# Residue replacements in a minibinder against a Helicobacter glycosyltransferase

The starting design was a 93-residue minibinder of strands and helices that had no reliably predicted position on its target, a glycosyltransferase from Helicobacter. All structures and binding outcomes described here were computational estimates, and none was measured.

The target sequence, possibly one domain of the enzyme: MQLPLISVITVVYNDITHIVETLDSVTAQDYPQIEYIIIDGASNDGTREKIMEYIVSNAVVDSRENTESQSRIYLTATHREKNFTFKFLSEADSGIYDAMNKGIDLATGEWCNFMNCGDRFYSSNTILELFTRFFVMCGGGGSSS

The starting binder sequence: RLRIILKFFARKVDPGFEPISLEEAIEFVRENYSEESEELAAFLRELSSKAEELGFRFAVKVQEDEDGDKFLVVRMQRKDTGEVIFEIYILEN

Modelled complex:
Amino acid sequence: MQLPLISVITVVYNDITHIVETLDSVTAQDYPQIEYIIIDGASNDGTREKIMEYIVSNAVVDSRENTESQSRIYLTATHREKNFTFKFLSEADSGIYDAMNKGIDLATGEWCNFMNCGDRFYSSNTILELFTRFFVMCGGGGSSS
Amino acid sequence: RLRIILKFFARKVDPGFEPISLEEAIEFVRENYSEESEELAAFLRELSSKAEELGFRFAVKVQEDEDGDKFLVVRMQRKDTGEVIFEIYILEN
């Protein structure tokens, strides 16, 4: 049984008090291959900097693209210990659906999972348990090809 | 291409969910999704059957994006509390 890549997407705007809890809950997942996409709406309360600090402390940065004004930052990284990648985009948006669409556009996984800031998974096996219980036994879920 | 988006909930049920029947959803799939529509229809039937087997409430609705394009949202809930355990947004690229 092969488990597909799941893209987890967090959207956030000015939520410094909850962002690390959300980041921790995703990175703690035991699902075997995760692409973690974080879309920041150009936060100015420290959220942007906290996310970048978090990624650098857990992962090796693969690429970083900034506008000179830093109005847009795009950073990718590979987790040091897991089959787990980070994609972080920070730029102004026009609402939550705009941010969600940006995450979907960056996603390469067959499945996307939204875990927005202020939410958290119940446990470190949430994705694995629910996916295998409902989707692997259903014949593998949706197909992109 | 179909992209299936999962959203796991730990907290609040989103209000305003107006479900359609499974058969209406399957008809919507056949009329409105261009690729893999029979596979998607089979997926909806199987997921509904799994929900019934495991004692969860399966619901599906049509939702509209910012451009006016319509798509399906599936919601899975605990029957006893109404807690949404996940939603699936079914998008076509």

Each candidate was made from, and compared with, the best design up to that point, called the parent sequence. Residues belong to the binder unless identified as the target's.

## Leu2 to Met and Glu66 to Val

This pair of replacements, in the first strand and a loop respectively, left predicted binding essentially unchanged. Neither design could be placed with confidence, so no contacts could be compared, and the starting design remained the parent sequence.

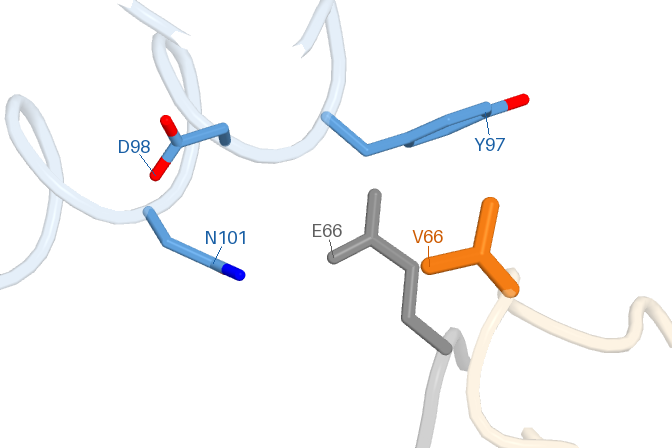
Glu66 to Val near target Tyr97, Asp98 and Asn101, with the old side chain gray, the new one orange and target residues blue. Each close-up shows one of several predicted models, with close polar atoms joined by dashes; the text counts only contacts that most of the models share.

## Leu6 to Phe and Leu54 to Glu

The candidate showed neither a predicted gain nor a loss. An aromatic ring in the first strand and a negative charge in the second helix left the binder's placement uncertain, and both were dropped.

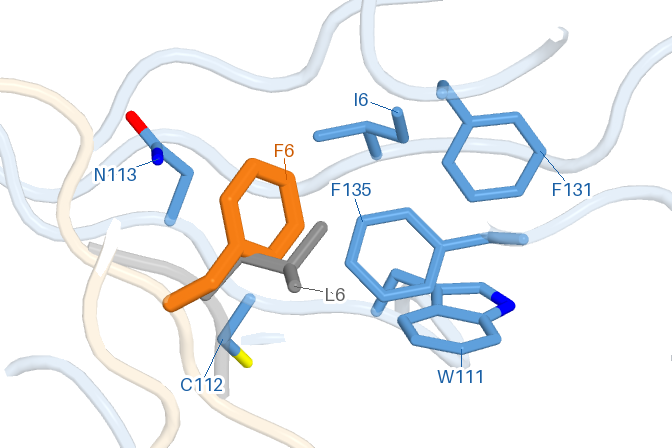
Leu6 to Phe among target Ile6, Trp111, Cys112, Asn113, Phe131 and Phe135.

## Leu2 to His, Phe43 to Ile, Leu54 to Thr and Ile88 to Thr

These replacements made a poorer predicted binder, which was discarded. They reduced hydrophobic surface in the first strand, second helix and fourth strand, but without a dependable pose the loss could not be traced to contacts.

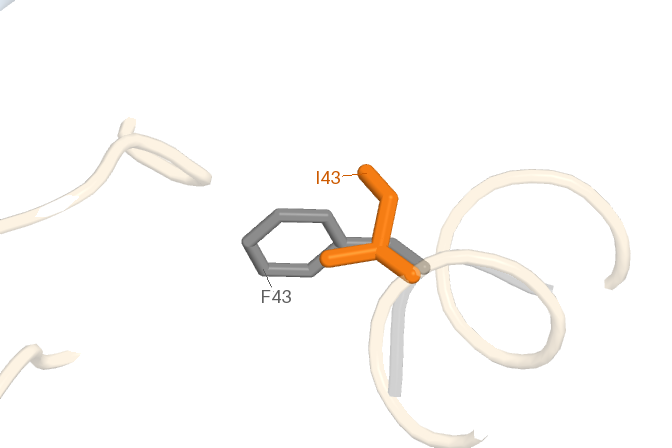
Phe43 to Ile, with the old binder laid onto the new pose and no target residue near enough to draw.

## Leu6 to Gly, Glu46 to Asp, Glu66 to Asp and Ile85 to Val

Predicted binding stayed level. Shortening side chains in the first strand, second helix, a loop and the fourth strand produced no defined interface, and the parent sequence stood.

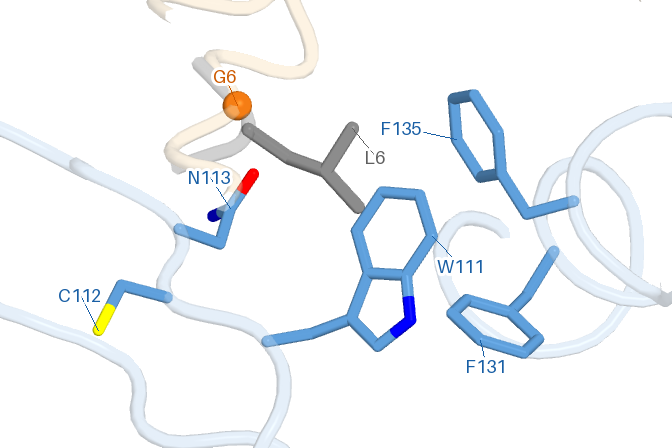
Leu6 to Gly beside target Trp111, Cys112, Asn113, Phe131 and Phe135.

## Arg3 to Gly, Leu6 to Arg, Ala10 to Leu and Ile88 to Gln

The combination brought a predicted loss and was not kept. It moved a positive charge along the first strand, enlarged a loop residue and made the fourth strand more polar. Placement remained unresolved, so contacts offered no explanation.

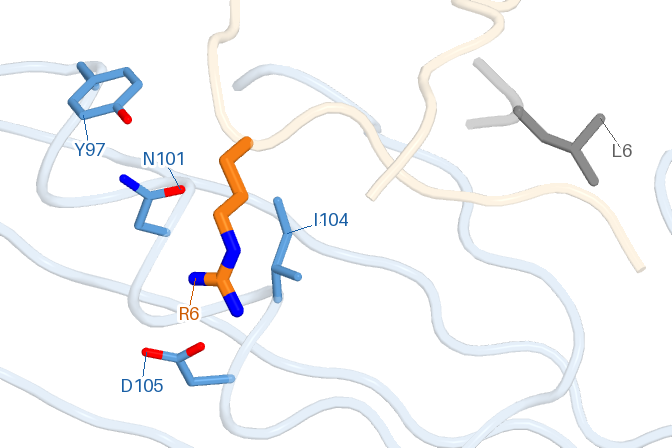
Leu6 to Arg near target Tyr97, Asn101, Ile104 and Asp105, with the old binder laid onto the new pose.

## Ile4 to Met

This single replacement in the first strand produced a large predicted gain. The binder now took a defined position, in which Met4 formed backbone-to-backbone hydrogen bonds with target Glu110 and Cys112 and lay against target Glu110 and Trp111.

Such bonds are typical of one strand pairing with the edge of another. Isoleucine has the same backbone groups, so the difference presumably came from side-chain shape: flexible, unbranched methionine may have fitted beside the target's tryptophan where branched isoleucine could not. The candidate became the parent sequence.

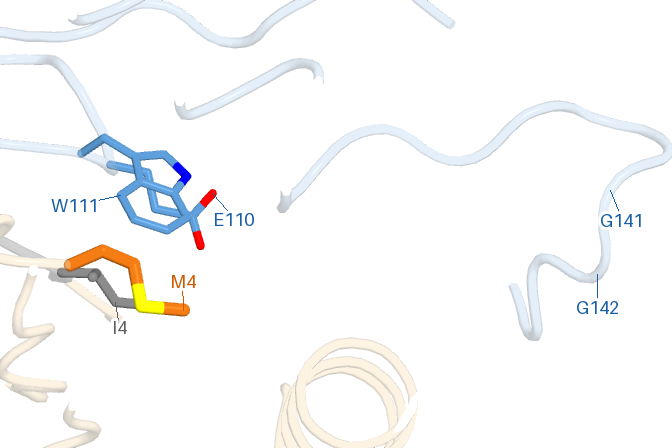
Ile4 to Met with target Glu110, Trp111, Gly141 and Gly142.

## Arg3 to Lys

Lysine at this first-strand position gave a poorer predicted binder. Arg3 had hydrogen-bonded to the backbone of target Ile104, Ala107 and Gly109 and rested against target Glu110 and Cys112. Lysine kept only the bonds to target Ala107 and Gly109. Since both residues are positive, arginine's broad guanidinium group, which donates hydrogen bonds in several directions, probably mattered beyond its charge. Arg3 was retained.

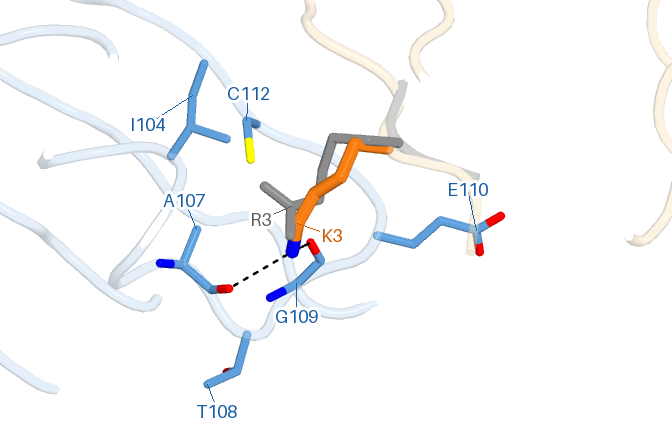
Arg3 to Lys beside target Ile104, Ala107, Gly109, Glu110 and Cys112.

## Met4 to Lys, Phe9 to Lys, Leu47 to Ala and Phe56 to Tyr

A large predicted loss followed, and the candidate, no longer reliably placed, was rejected. In the parent sequence, Met4 had adjoined target Trp111, and Leu47 in the second helix had covered target Phe134 and Phe135. Of the loop residues, Phe56 had touched target Arg133 and Phe134, while Phe9 had no consistent partner. Adding charge at position 4 or removing bulk at 47 could have disrupted hydrophobic packing, but neither was tested alone.

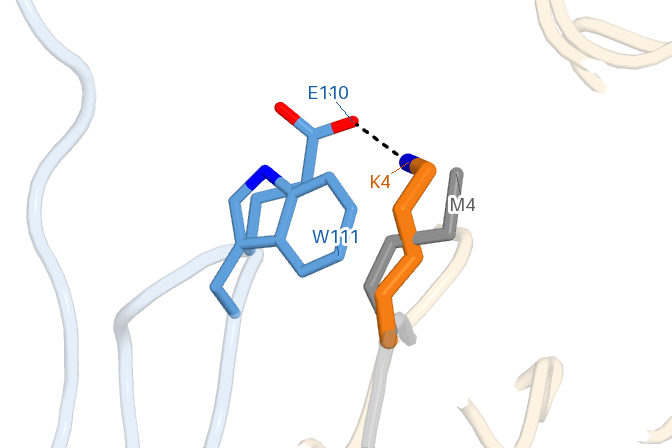
Met4 to Lys next to target Glu110 and Trp111.

## Arg1 to Leu and Arg3 to Ala

This candidate was a far poorer predicted binder, and its position became uncertain. The terminal Arg1 had hydrogen-bonded to the backbone of target Thr108, close to the groups held by Arg3. Neither new side chain could donate such bonds, which plausibly released this end of the strand. The share due to Arg1 was unknown, and both arginines stayed.

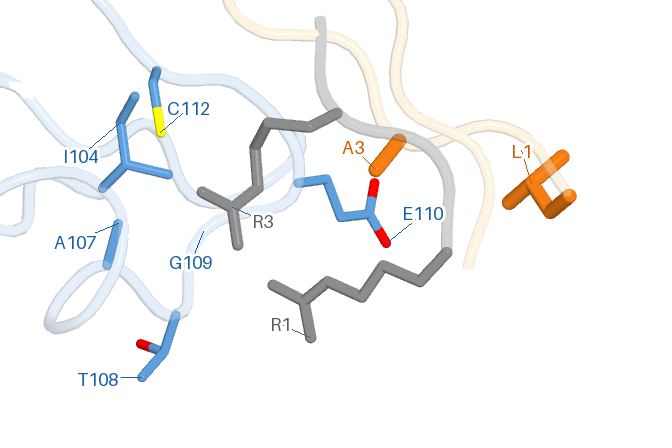
Arg1 to Leu and Arg3 to Ala with target Ile104, Ala107, Thr108 and Gly109.

## Lys50 to Arg and Val62 to Pro

The pair yielded a predicted gain and was carried forward. In the second helix, Lys50 had leaned on target Phe134, and arginine preserved that contact while adding a hydrogen bond to the backbone of target Arg133. Position 62, in the second strand, made no persistent target contact in either form. The new bond was a plausible cause, although an effect of proline on the fold could not be excluded.

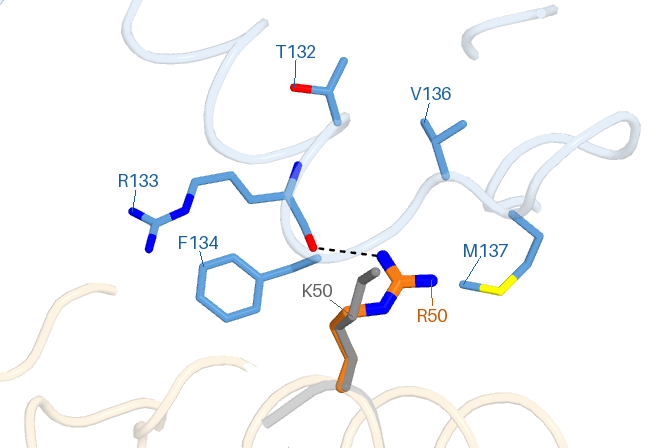
Lys50 to Arg near target Thr132, Arg133, Phe134, Val136 and Met137.

## Met76 to Ile

Isoleucine in the third strand made no appreciable difference to predicted binding. Both side chains met target Phe134, suggesting that either hydrophobic shape sufficed. An added contact between Phe8 and target Thr126 brought no evident benefit, and Met76 remained.

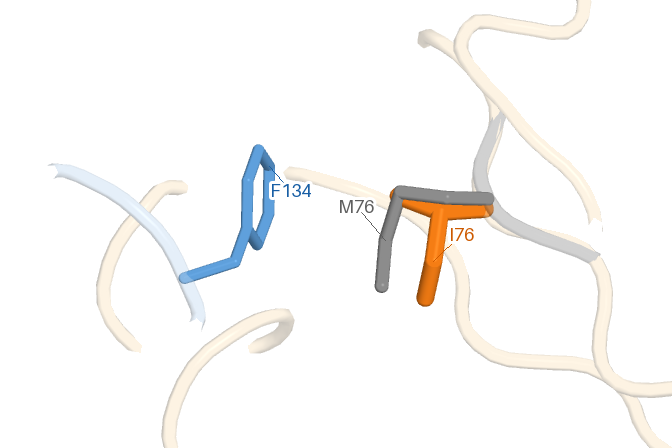
Met76 to Ile against target Phe134.

## Phe56 to Lys

Predicted binding held steady with this loop replacement. Phenylalanine had lain against target Arg133 and Phe134, whereas lysine kept the latter contact but brought its positive charge near the former. Ile85 also reached target Phe134, perhaps offsetting any repulsion. The parent sequence was unchanged.

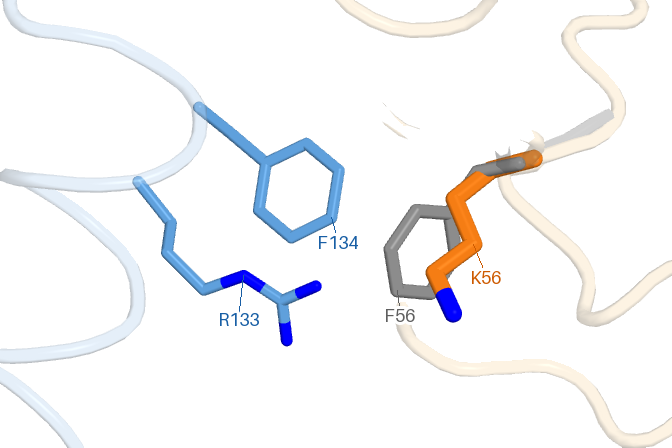
Phe56 to Lys beside target Arg133 and Phe134.

## Glu36 to Arg

Reversing this loop charge made a better predicted binder. Glu36 had sat close to target Glu110, placing negative charges together, and arginine formed a salt bridge with that same residue. As the only replacement, it accounted for the gain, most likely by turning repulsion into attraction. Arg36 entered the parent sequence.

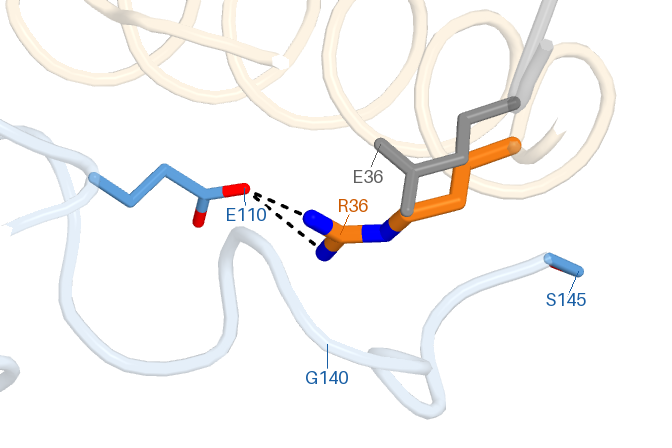
Glu36 to Arg with target Glu110, Gly140 and Ser145.

## Arg3 to Met, Arg36 to Leu, Glu46 to Asp and Leu54 to Tyr

Together these caused a large predicted loss and left no trustworthy pose. Arg3 had bonded to the backbone of target Ile104 and Ala107, and Arg36 had paired with target Glu110. In the second helix, Glu46 had touched target Met137, and Leu54 target Arg133 and Phe134. Losing the arginines' polar interactions seemed the likeliest cause, given the earlier single replacements. None of the four was kept.

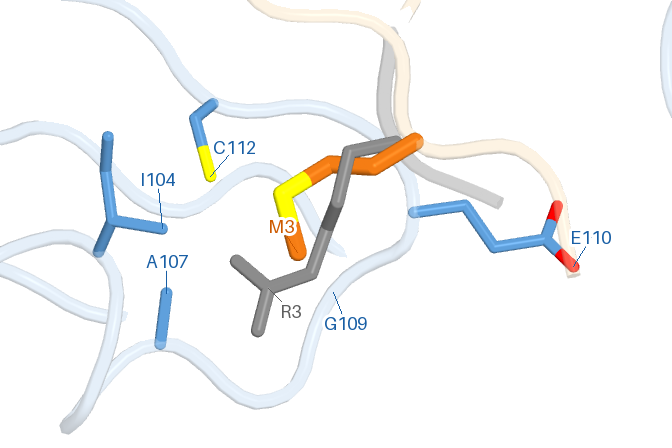
Arg3 to Met near target Ile104, Ala107, Gly109, Glu110 and Cys112.

## Phe8 to Leu, Glu39 to Arg, Glu46 to Asn and Phe56 to Tyr

Together these gave a predicted gain, and all four joined the parent sequence. In the second helix, Glu39 had lacked a stable partner, whereas Arg39 formed a salt bridge with target Glu110. Tyr56 preserved the ring's packing against target Arg133 and Phe134 and added a hydrogen bond to the former. Leu6 also gained contact with target Phe135.

Other contacts diminished. The loop residue Phe8 had reached target Asn113, Phe121 and Leu130, of which leucine kept only Phe121, and Asn46 merely grazed target Met137. The new polar interactions may have outweighed this lost packing, but no replacement could be credited individually.

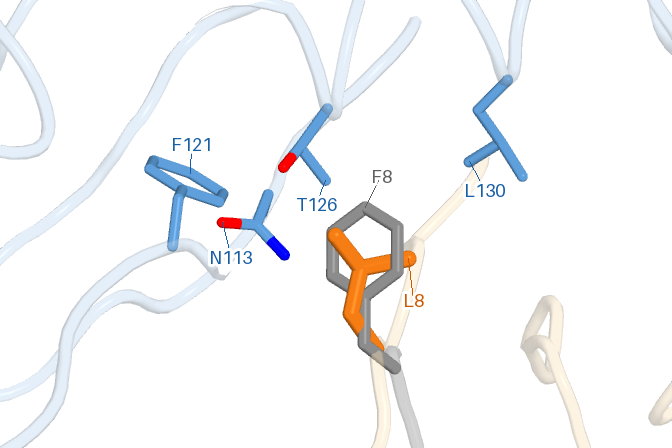
Phe8 to Leu among target Asn113, Phe121, Thr126 and Leu130.

## Leu54 to Gln

This second-helix replacement was neutral for predicted binding and was not adopted. Glutamine exchanged leucine's packing against target Arg133 and Phe134 for a hydrogen bond to the backbone of target Arg133. Arg50 gained bonds to the backbone of target Thr132 and Val136, while Leu8 took over from Leu6 in touching target Leu130. The polar gains apparently did no more than balance the lost packing.

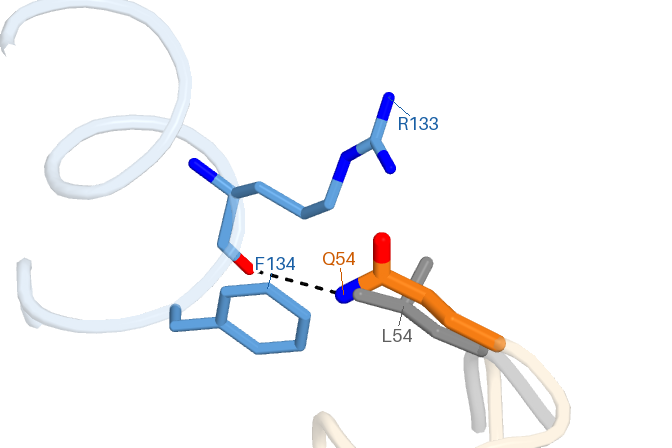
Leu54 to Gln alongside target Arg133 and Phe134.

## Phe9 to Arg and Ile88 to Val

The candidate roughly matched the parent sequence in predicted binding and did not displace it. In the fourth strand, the smaller valine maintained isoleucine's contacts with target Trp111 and Phe135. Arg9 formed a salt bridge with target Asp119 from a previously unengaged loop position. The contacts did not explain why this brought no gain.

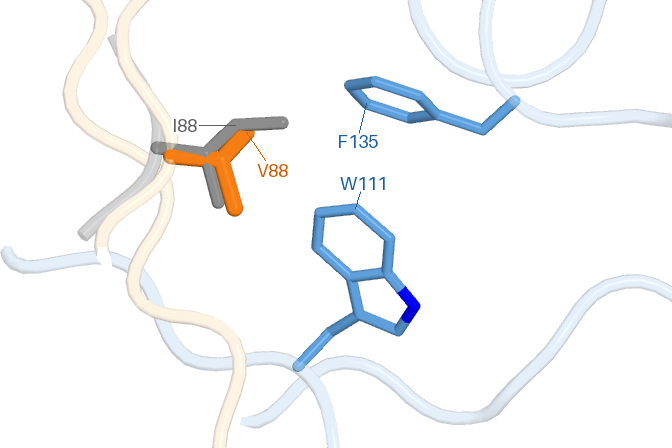
Ile88 to Val against target Trp111 and Phe135.

## Arg3 to Met, Leu8 to Lys, Phe43 to Leu and Met76 to Phe

The result was a far poorer predicted binder with a shifted pose, and it was discarded. Met3 lacked arginine's bonds to the backbone of target Ile104 and Ala107 and only brushed target Glu110. Lys8 lost hold of target Phe121, and Leu43, in the second helix, kept target Phe135 but lost target Trp111.

Phe76 still met target Phe134, as Arg50 now did, but Met4 no longer packed against target Glu110, nor Ile5 against target Cys112. The pattern suggested a loosened first strand without isolating the cause.

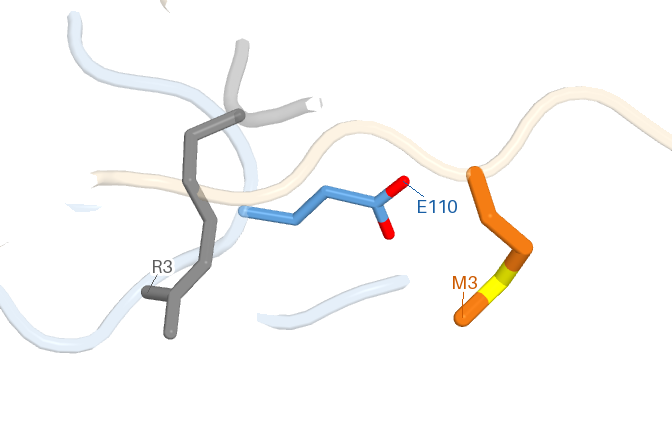
Arg3 to Met near target Glu110, with the old binder laid onto the new pose.

## Arg11 to Glu and Phe43 to Met

Predicted binding was about the same, and neither replacement was kept. Loop position 11 had no lasting target contact with either charge. Met43 touched target Trp111 and Phe135 as phenylalanine had, although Leu6 lost its packing against both. A long, flexible hydrophobic side chain therefore seemed able to stand in for the ring.

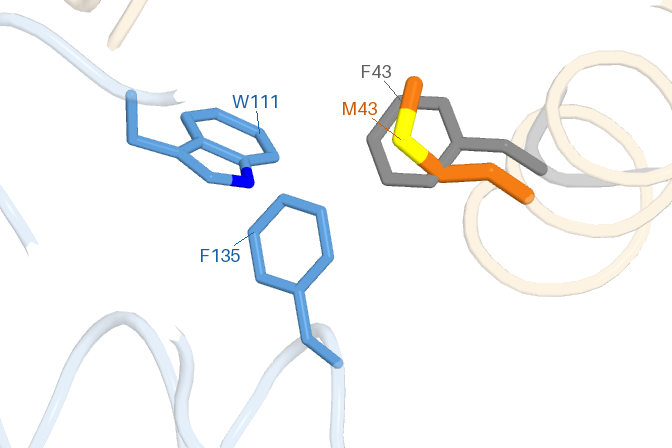
Phe43 to Met beside target Trp111 and Phe135.

## The final design and what the predictions favored

The best design combined Ile4 to Met, Phe8 to Leu, Glu36 to Arg, Glu39 to Arg, Glu46 to Asn, Lys50 to Arg, Phe56 to Tyr and Val62 to Pro. It was a far better predicted binder than the start, with a confidently modelled interface.

The final binder sequence: RLRMILKLFARKVDPGFEPISLEEAIEFVRENYSERSERLAAFLRNLSSRAEELGYRFAVKPQEDEDGDKFLVVRMQRKDTGEVIFEIYILEN

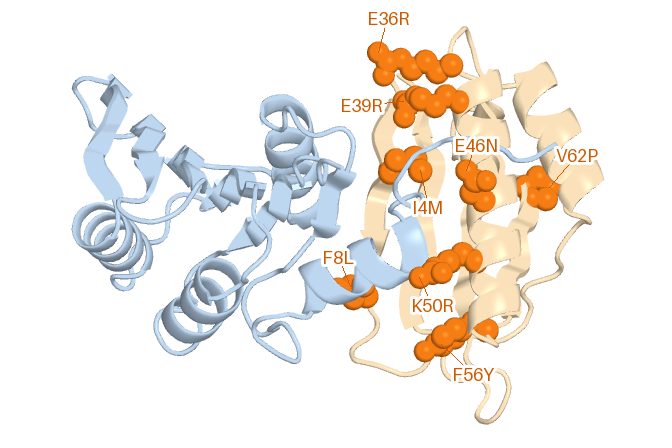
The whole final complex, with the target pale blue, the binder pale orange and side chains that differ from the start as orange spheres.

The predictions favored a first strand paired with the target backbone around target Glu110 and Cys112, through Met4 and Leu6. Methionine at position 4 and arginine at position 3 had direct support from single replacements, the first lying against target Trp111 and the second bonding to the backbone of target Ile104 and Ala107. Arg1, Ile5 and Leu8 extended this edge of the interface.

Beside it, the models favored hydrophobic cover for target Trp111, Leu130, Phe131, Phe134 and Phe135, supplied by Leu6, Phe43, Leu47, Leu54, Met76, Phe86 and Ile88. This layer tolerated methionine at 43, isoleucine at 76, valine at 88 and even glutamine at 54. Positive charge was favored near target Glu110, at position 36 and possibly 39. Arg50 and Tyr56 offered hydrogen bonds to target Arg133, although neither was tested alone.

The predictions argued against replacing Arg3, even with lysine, and against an acidic residue at 36. Less directly, they disfavored combinations that introduced charge or reduced bulk at packed positions such as 4, 8, 43 and 47.